# Designing a nanobody against a Caudoviricetes capsid protein

The target was a capsid protein from Caudoviricetes: MITEYKVIKPFGCAEVDDVFSYNKENENFIMSSEKTTDNTYSAKSMVISAKVIDNYTKAGLLSPTKEDKIDNNSDKVKKLYTEIKRLQNKYNQRNKVVEEKYEAGKMPTCQKVEHDTVYFNLMKVLNKFESIINE

The starting nanobody, numbered sequentially along its chain, was: QVQLQESGGGLVQAGGSLRLSCAASGSILSFLAVDWDRQAPGKQRELVATIFSHGVTNYADSVKGRFTISRDNAKNTVYLQMNSLKPEDTAVYYCNALVKLRSGNYKFYWGQGTQVTVSS

This is the structural model for those sequences.
């Protein structure tokens, strides 16, 4: 994902070499700068949407200068870990119900065998992936 | 701090036998299921045999009739009796288990592996 764009041709208050940076909170791009020269202070800012960034880039007004791929992979691993934990909890809870029913004599052995086979193989896969993530 | 410890591997001639053991070190309540996997050099790990707490067993076609998985619940140990060994059985053998802990929670553990080498 491209997270910074440099101004190539002026528009609005944006001048050449000004930079638009991705603002994750609002999912837009912000350019701001402050200038102090010869006891003069000035400030400018401009906020534009991702759609406007795309249109202005196609029009040659902006050029991408930074892409952030490393954070994207970290986010994917974090999502995977969360899903692994969710599934582990789901099947651990299901197993407790199955154990209670079987110990109470309210479940045929063939159903217990089917459950245990699925539970074992699922936990084998889920725990292996968790161990790889935690390396 | 539960660990699975394999033992019983070694060098044996074709047609011979070995008995592998997988023992849990540490405090566990029970095994729900234990399997043996194996991995030969340059090959993917493959399932060999599985035993469940209710006594059901499963075997890979390549070892059926030659290998027997069994357990001793008093010792928290699972065995793999390997008979009529072939050079194709040469691999590192891993014990893997889904274990019920004292908390009542289940956790999966992998063994470190034991080498089995079958010479012709």
């Amino acid at each position: 994902m491209i997270t910074e764009y440099k101004v190539i041709k002026p528009f609005g208050c944006a001048e050449v070499d000004d930079v638009f940076s991705y603002n994750k909170e609002n999912e837009n791009f912000i350019m701001s700068s402050e200038k102090t020269t010869d006891n003069t202070y000035s400030a400018k800012s401009m906020v534009i949407s991702a759609k406007v960034i795309d249109n202005y880039t196609k029009a040659g007004l902006l050029s991408p200068t930074k892409e952030d791929k490393i954070d994207n992979n970290s986010d994917k691993v974090k999502k995977l870990y969360t899903e692994i934990k969710r599934l582990q909890n789901k099947y651990n809870q299901r197993n407790k119900v199955v154990e209670e029913k079987y110990e109470a004599g309210k479940m045929p052995t063939c159903q217990k065998v089917e459950h245990d086979t699925v539970y074992f193989n699922l936990m084998k896969v889920l725990n292996k992936f968790e161990s790889i993530i935690n390396e | 701090q539960v660990q699975l410890q394999e033992s019983g591997g070694g060098l044996v001639q074709a047609g011979g036998s070995l008995r592998l053991s997988c023992a849990a070190s540490g405090s566990i309540l029970s095994f729900l299921a234990v399997d043996w996997d194996r991995q030969a050099p340059g090959k993917q790990r493959e399932l060999v045999a599985t035993i469940f707490s209710h006594g059901v067993t499963n075997y890979a076609d390549s070892v059926k009739g030659r290998f027997t998985i069994s357990r001793d619940n008093a010792k928290n140990t699972v065995y793999l009796q390997m008979n009529s060994l072939k050079p194709e059985d040469t691999a590192v053998y891993y014990c893997n288990a889904l274990v019920k802990l004292r908390s009542g929670n289940y956790k999966f553990y992998w063994g470190q592996g034991t080498q089995v080498t079958v010479s012709s």

Every structure and every effect described here was computed, not measured.

## CDR1 and CDR3 around the target's F120

The first variant changed the binder's L to N at position 32 and L to F at position 98, and its predicted affinity came out behind the starting design's. In CDR1, L32 had rested on the target's D116 and Y119, while L98 in CDR3 had met Y119, F120 and M123. One site became polar and the other bulkier, but no reliable pose emerged to show which mattered.

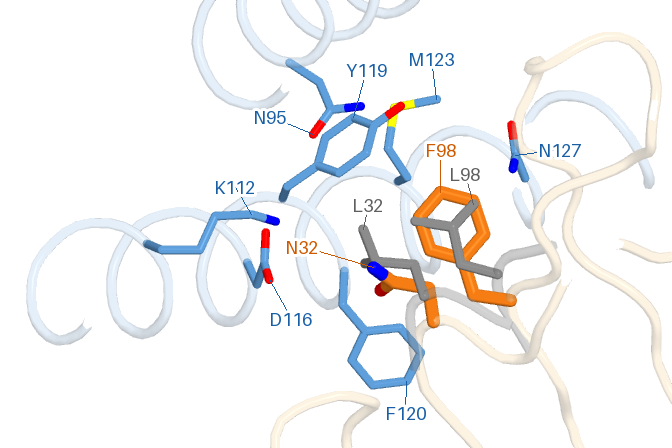
L to N at position 32 and L to F at position 98 near the target's D116, Y119, F120 and M123, with old side chains gray, new ones orange and target residues blue. The close-ups each come from a single predicted structure, whose polar contacts are dashed; the discussion ignores those that don't recur across predictions.

Pairing L to N at position 32 with D to Y at position 35 made predicted binding much weaker. The binder's D35 had touched the target's F120 and formed a salt bridge with K124. Tyrosine lacks the charge for that bridge, though with the complex unresolved, the cause stayed open.

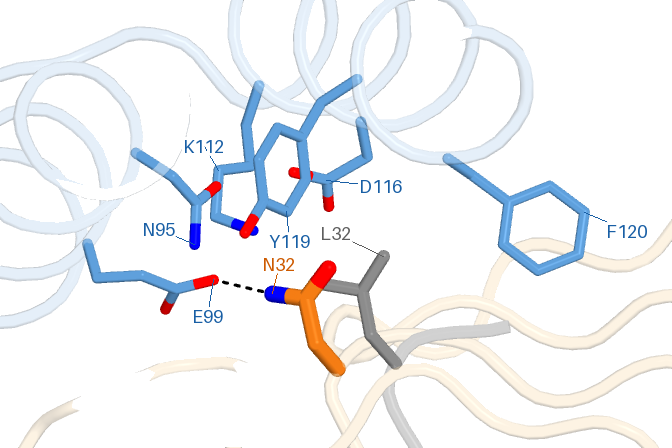
L to N at position 32, with the target's D116, Y119 and F120.

Introducing L to F at position 98 and K to W at position 100 sharply lowered the computed affinity. The binder's K100 had paired with the target's E99, an attraction that a large, neutral tryptophan cannot reproduce. That may have contributed, but the new side chains could not be placed with confidence.

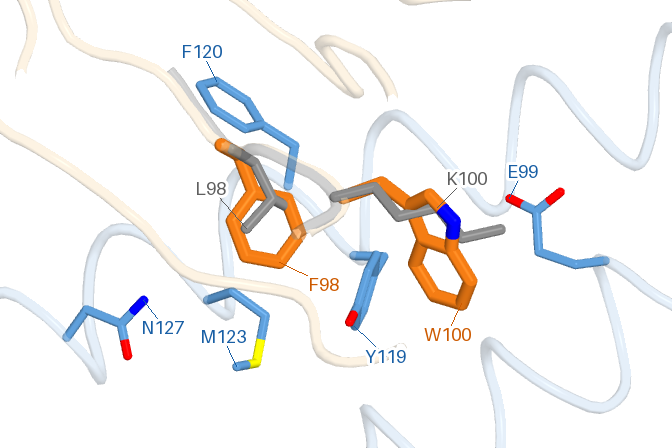
L to F at position 98 and K to W at position 100, with the target's E99, Y119, F120 and M123.

With L to R at position 32, D to N at position 35 and K to A at position 100, the nanobody was predicted to be a far weaker binder. Its pose was uncertain, but it had given up the charges that paired with the target's K124 and E99, and swapped a hydrophobic contact residue for a charged one.

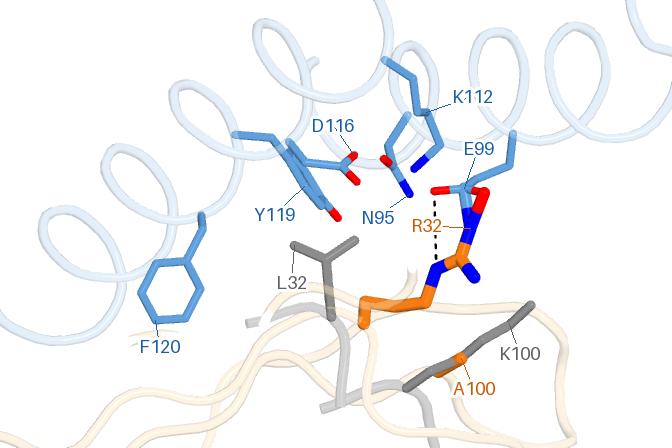
L to R at position 32 and K to A at position 100, with the target's E99, D116 and Y119.

For A to V at position 33, N to Y at position 105 and F to H at position 108, the modelled effect was strongly unfavorable. The binder's A33 had sat against the target's F120, N105 had grazed K96, and F108 had covered F120, K124 and N127. No dependable pose was found, but valine may have needed more room than position 33 offered.

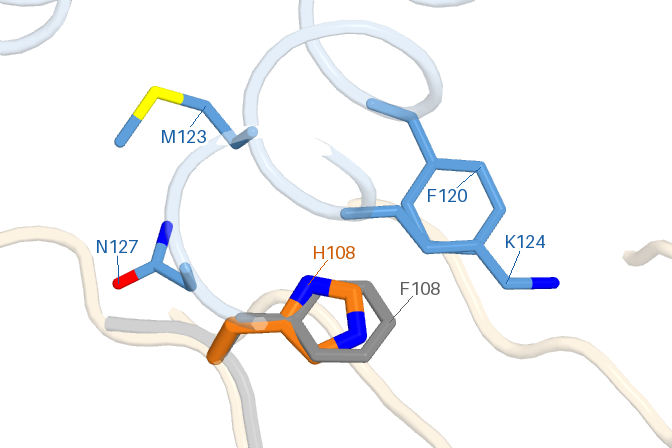
F to H at position 108, laid onto the earlier design's pose beside the target's F120, M123, K124 and N127.

## CDR2 and the neighboring loops

The next variant carried T to L at position 50, S to N at position 53 and N to R at position 96, and its predicted affinity fell behind the running best, still the starting design. The binder's T50 had leaned on the target's F120, while S53 only brushed D116, and N96 brushed F120 and K124. Arginine near K124 could have caused repulsion, although the placement was too uncertain to tell.

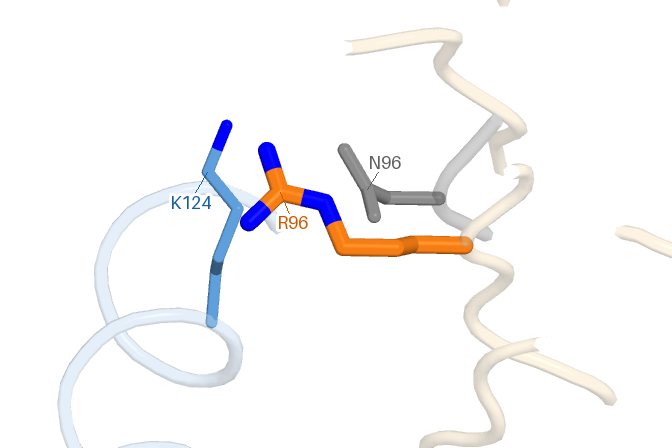
N to R at position 96, with the target's K124.

Together, H to Y at position 54, L to I at position 98 and Y to S at position 106 weakened predicted binding. The binder's H54 had touched the target's V113 and hydrogen-bonded to D116. Its Y106 had lain against Y119 and hydrogen-bonded to E99, a reach that serine lacks. The new contacts could not be established.

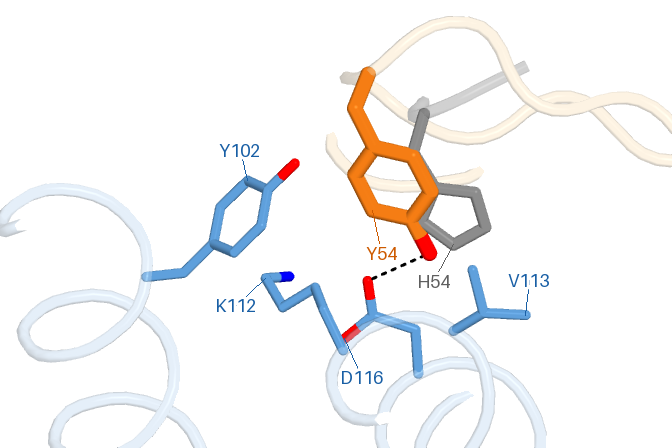
H to Y at position 54, with the target's Y102, K112, V113 and D116.

Putting in F to W at position 52, S to E at position 53 and F to Y at position 108 greatly reduced the expected affinity. The binder's F52 had spanned the target's D116, T117 and F120. Tryptophan may have crowded that spot, and glutamate may have repelled D116, but no trustworthy pose backed either idea.

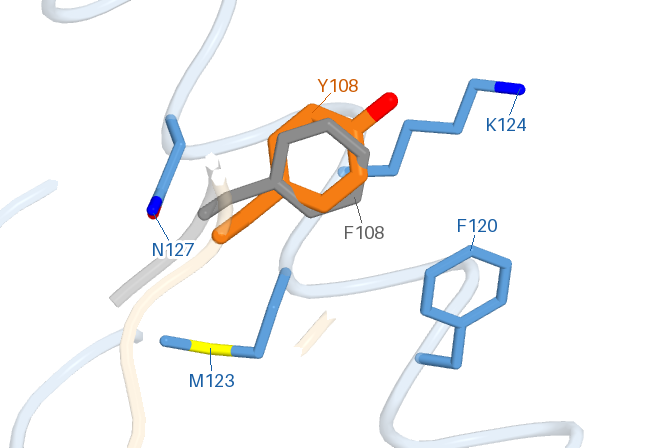
F to Y at position 108, with the target's F120, M123, K124 and N127.

A variant with A to L at position 33 and F to L at position 108 was modelled as a much weaker binder. Both original residues had contacted the target's F120. The model did not settle on an arrangement, though crowding by a larger residue at position 33 was again plausible.

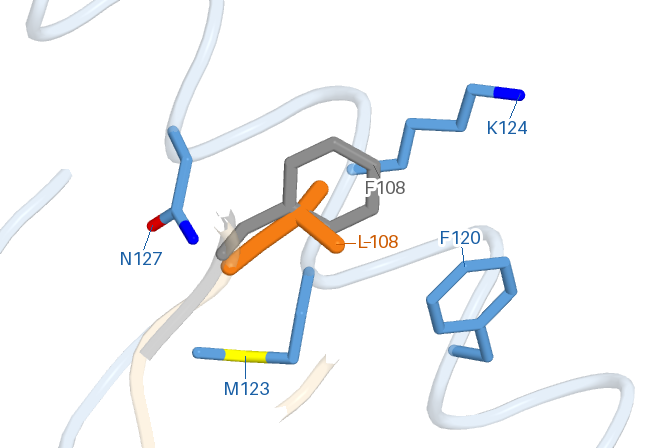
F to L at position 108, with the target's F120, M123, K124 and N127.

The computed effect of A to L at position 33 with V to L at position 56 was strongly unfavorable. The binder's V56 had rested on the target's V113. Leucine kept that site hydrophobic, so suspicion fell on the larger change at position 33, although the variant had no clear pose.

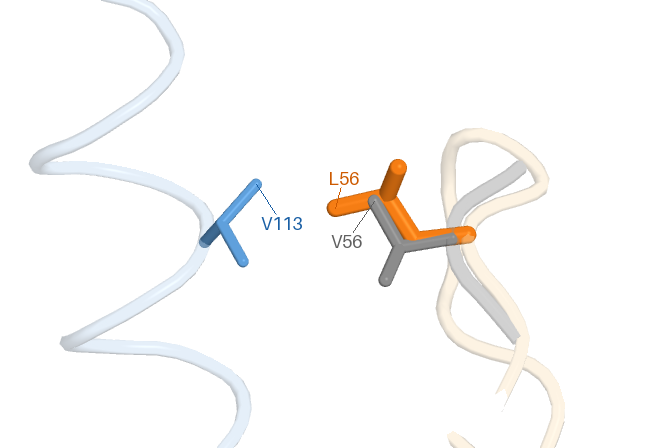
V to L at position 56, laid onto the earlier design's pose beside the target's V113.

With T to F at position 50 and H to I at position 54, predicted affinity came out far behind the running best. Phenylalanine added bulk where threonine had met the target's F120, and isoleucine offered no polar group to D116. The binding geometry was unresolved, and the starting design remained the running best.

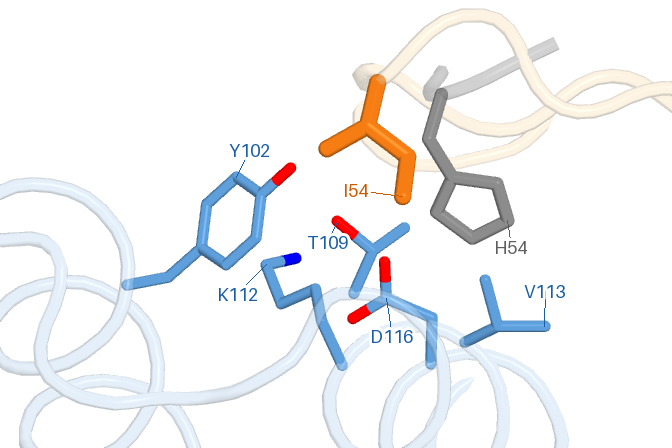
H to I at position 54, with the target's K112, V113 and D116.

## The helical face from N92 to N127

Combining D to Y at position 35, L to F at position 98 and N to P at position 105 made predicted binding much stronger, and all three were carried forward. The binder's Y35 lay against the target's F120 and K124, replacing a salt bridge with ring packing. F98 kept the leucine's partners, Y119, F120 and M123, a patch well suited to an aromatic ring. P105 met N92, where asparagine had only grazed K96.

Elsewhere, the binder's F108 gained M123, while D37 lost its salt bridge to K124, H54 its hydrogen bond to D116, and W110 its contact with N127. Better hydrophobic packing may have outweighed those losses. Y35 and F98 had each appeared in losing variants, however, so the credit belonged to the combination.

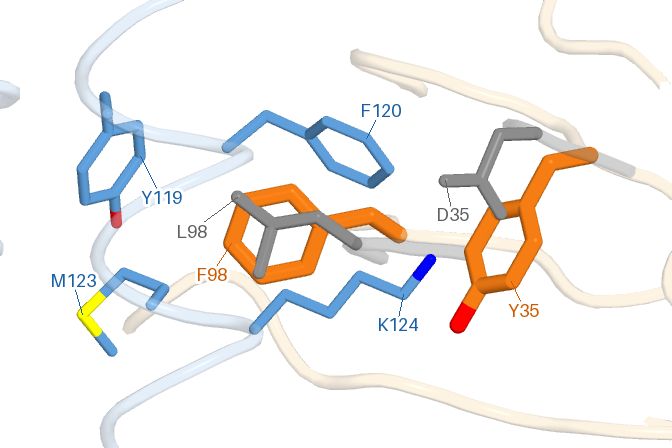
D to Y at position 35 and L to F at position 98, with the target's Y119, F120, M123 and K124.

Introducing A to G at position 33 and F to L at position 108 into this new running best sharply lowered its predicted affinity. Glycine removed the methyl group that had met the target's F120 and may have loosened CDR1. Leucine replaced a ring that had touched F120, M123, K124 and N127. No convincing pose remained to separate the two effects.

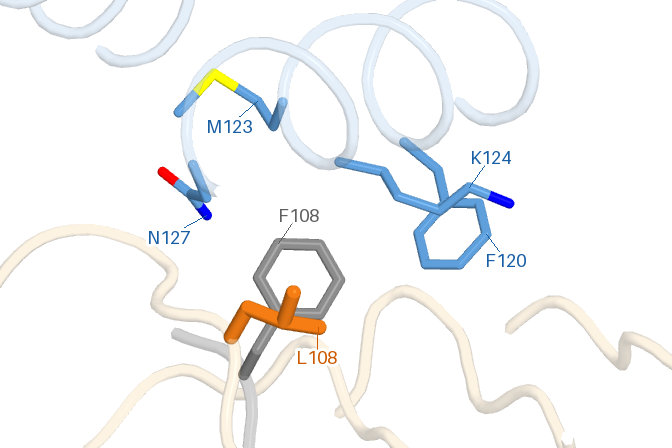
F to L at position 108, with the target's F120, M123, K124 and N127.

The variant with L to N at position 32 and F to L at position 108 was predicted to be a stronger binder, and became the running best. The binder's N32 touched the target's F120 instead of D116 and Y119, and L108 kept only K124 and N127. The binder's Y35 traded its packing on F120 for hydrogen bonds to N121 and to the backbone of F120 and N121. T50 also left F120, and F98 left Y119.

The new hydrogen bonds may have repaid the lost packing. Both substitutions had failed in other company, which suggested that their value depended on the surrounding residues.

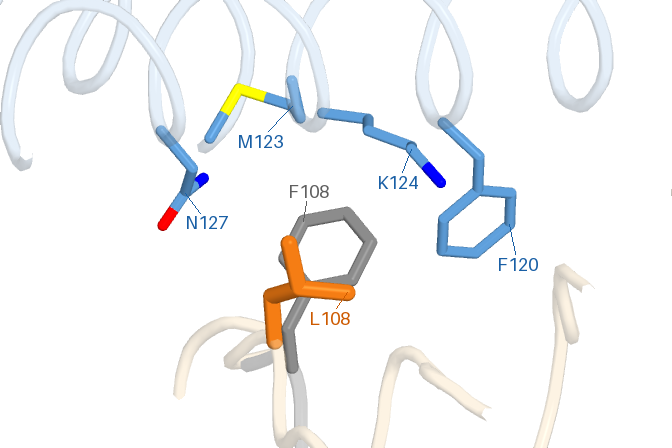
F to L at position 108, with the target's F120, M123, K124 and N127.

For Y to F at position 35, F to L at position 52 and Y to D at position 106, the predicted effect was strongly unfavorable. The binder's F35 packed against the target's F120 and K124 but lacked the hydroxyl for tyrosine's hydrogen bonds. L52 kept D116, T117 and F120 with a smaller side chain. D106 hydrogen-bonded to Y119, whereas Y106 had by then been resting on F120.

The binder's K100 also switched from the target's E99 to E103, and P105 lost N92, while V56 gained V113 and F98 gained N127. Losing the hydroxyl and two rings probably hurt, but no substitution could be blamed alone.

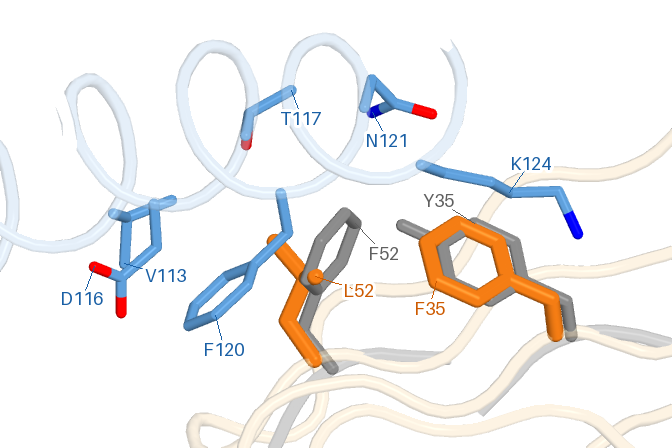
Y to F at position 35 and F to L at position 52, with the target's D116, T117, F120, N121 and K124.

The best design overall carried L to N at position 32, D to Y at position 35, L to F at position 98, N to P at position 105 and F to L at position 108. It had a confidently modelled interface and was predicted to bind far better than the start.

Its sequence was: QVQLQESGGGLVQAGGSLRLSCAASGSILSFNAVYWDRQAPGKQRELVATIFSHGVTNYADSVKGRFTISRDNAKNTVYLQMNSLKPEDTAVYYCNAFVKLRSGPYKLYWGQGTQVTVSS

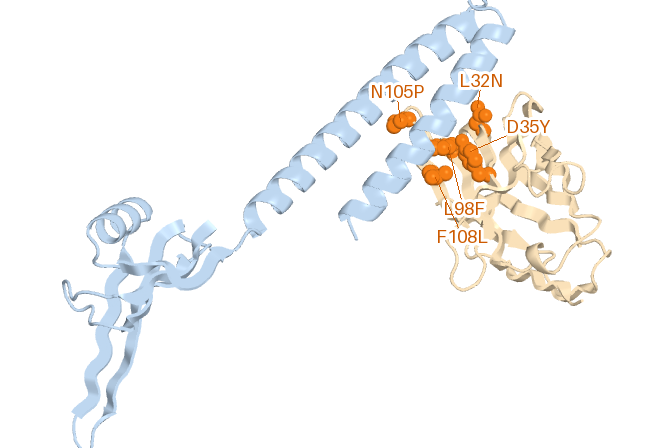
The final complex, with the target pale blue, the binder pale orange and side chains that differ from the start as orange spheres.

## What this target wants from a binder

The predictions favored surrounding the target's F120, which the binder's N32, A33, F52, F98 and Y106 all touched in the final model. That meant rings at positions 52, 98 and 106 and alanine at position 33. Position 35 was best served by tyrosine, able to lie along the target's K124 while hydrogen-bonding around N121.

They also favored matching the target's charges: lysine at binder position 100 for E99, and aspartate at position 37 for K124. That second bridge was back in the final model, alongside a hydrogen bond from the binder's N96 to K124. At the edges, the binder's H54 met V113 and D116, P105 met N92, and L108 met K124 and N127.

The changes to avoid, by these predictions, were enlarging or shrinking A33, removing the charge of K100, and replacing T50, F52, H54 or Y106. Every variant that did so fell behind, but each carried other substitutions too, so these remain cautions about combinations.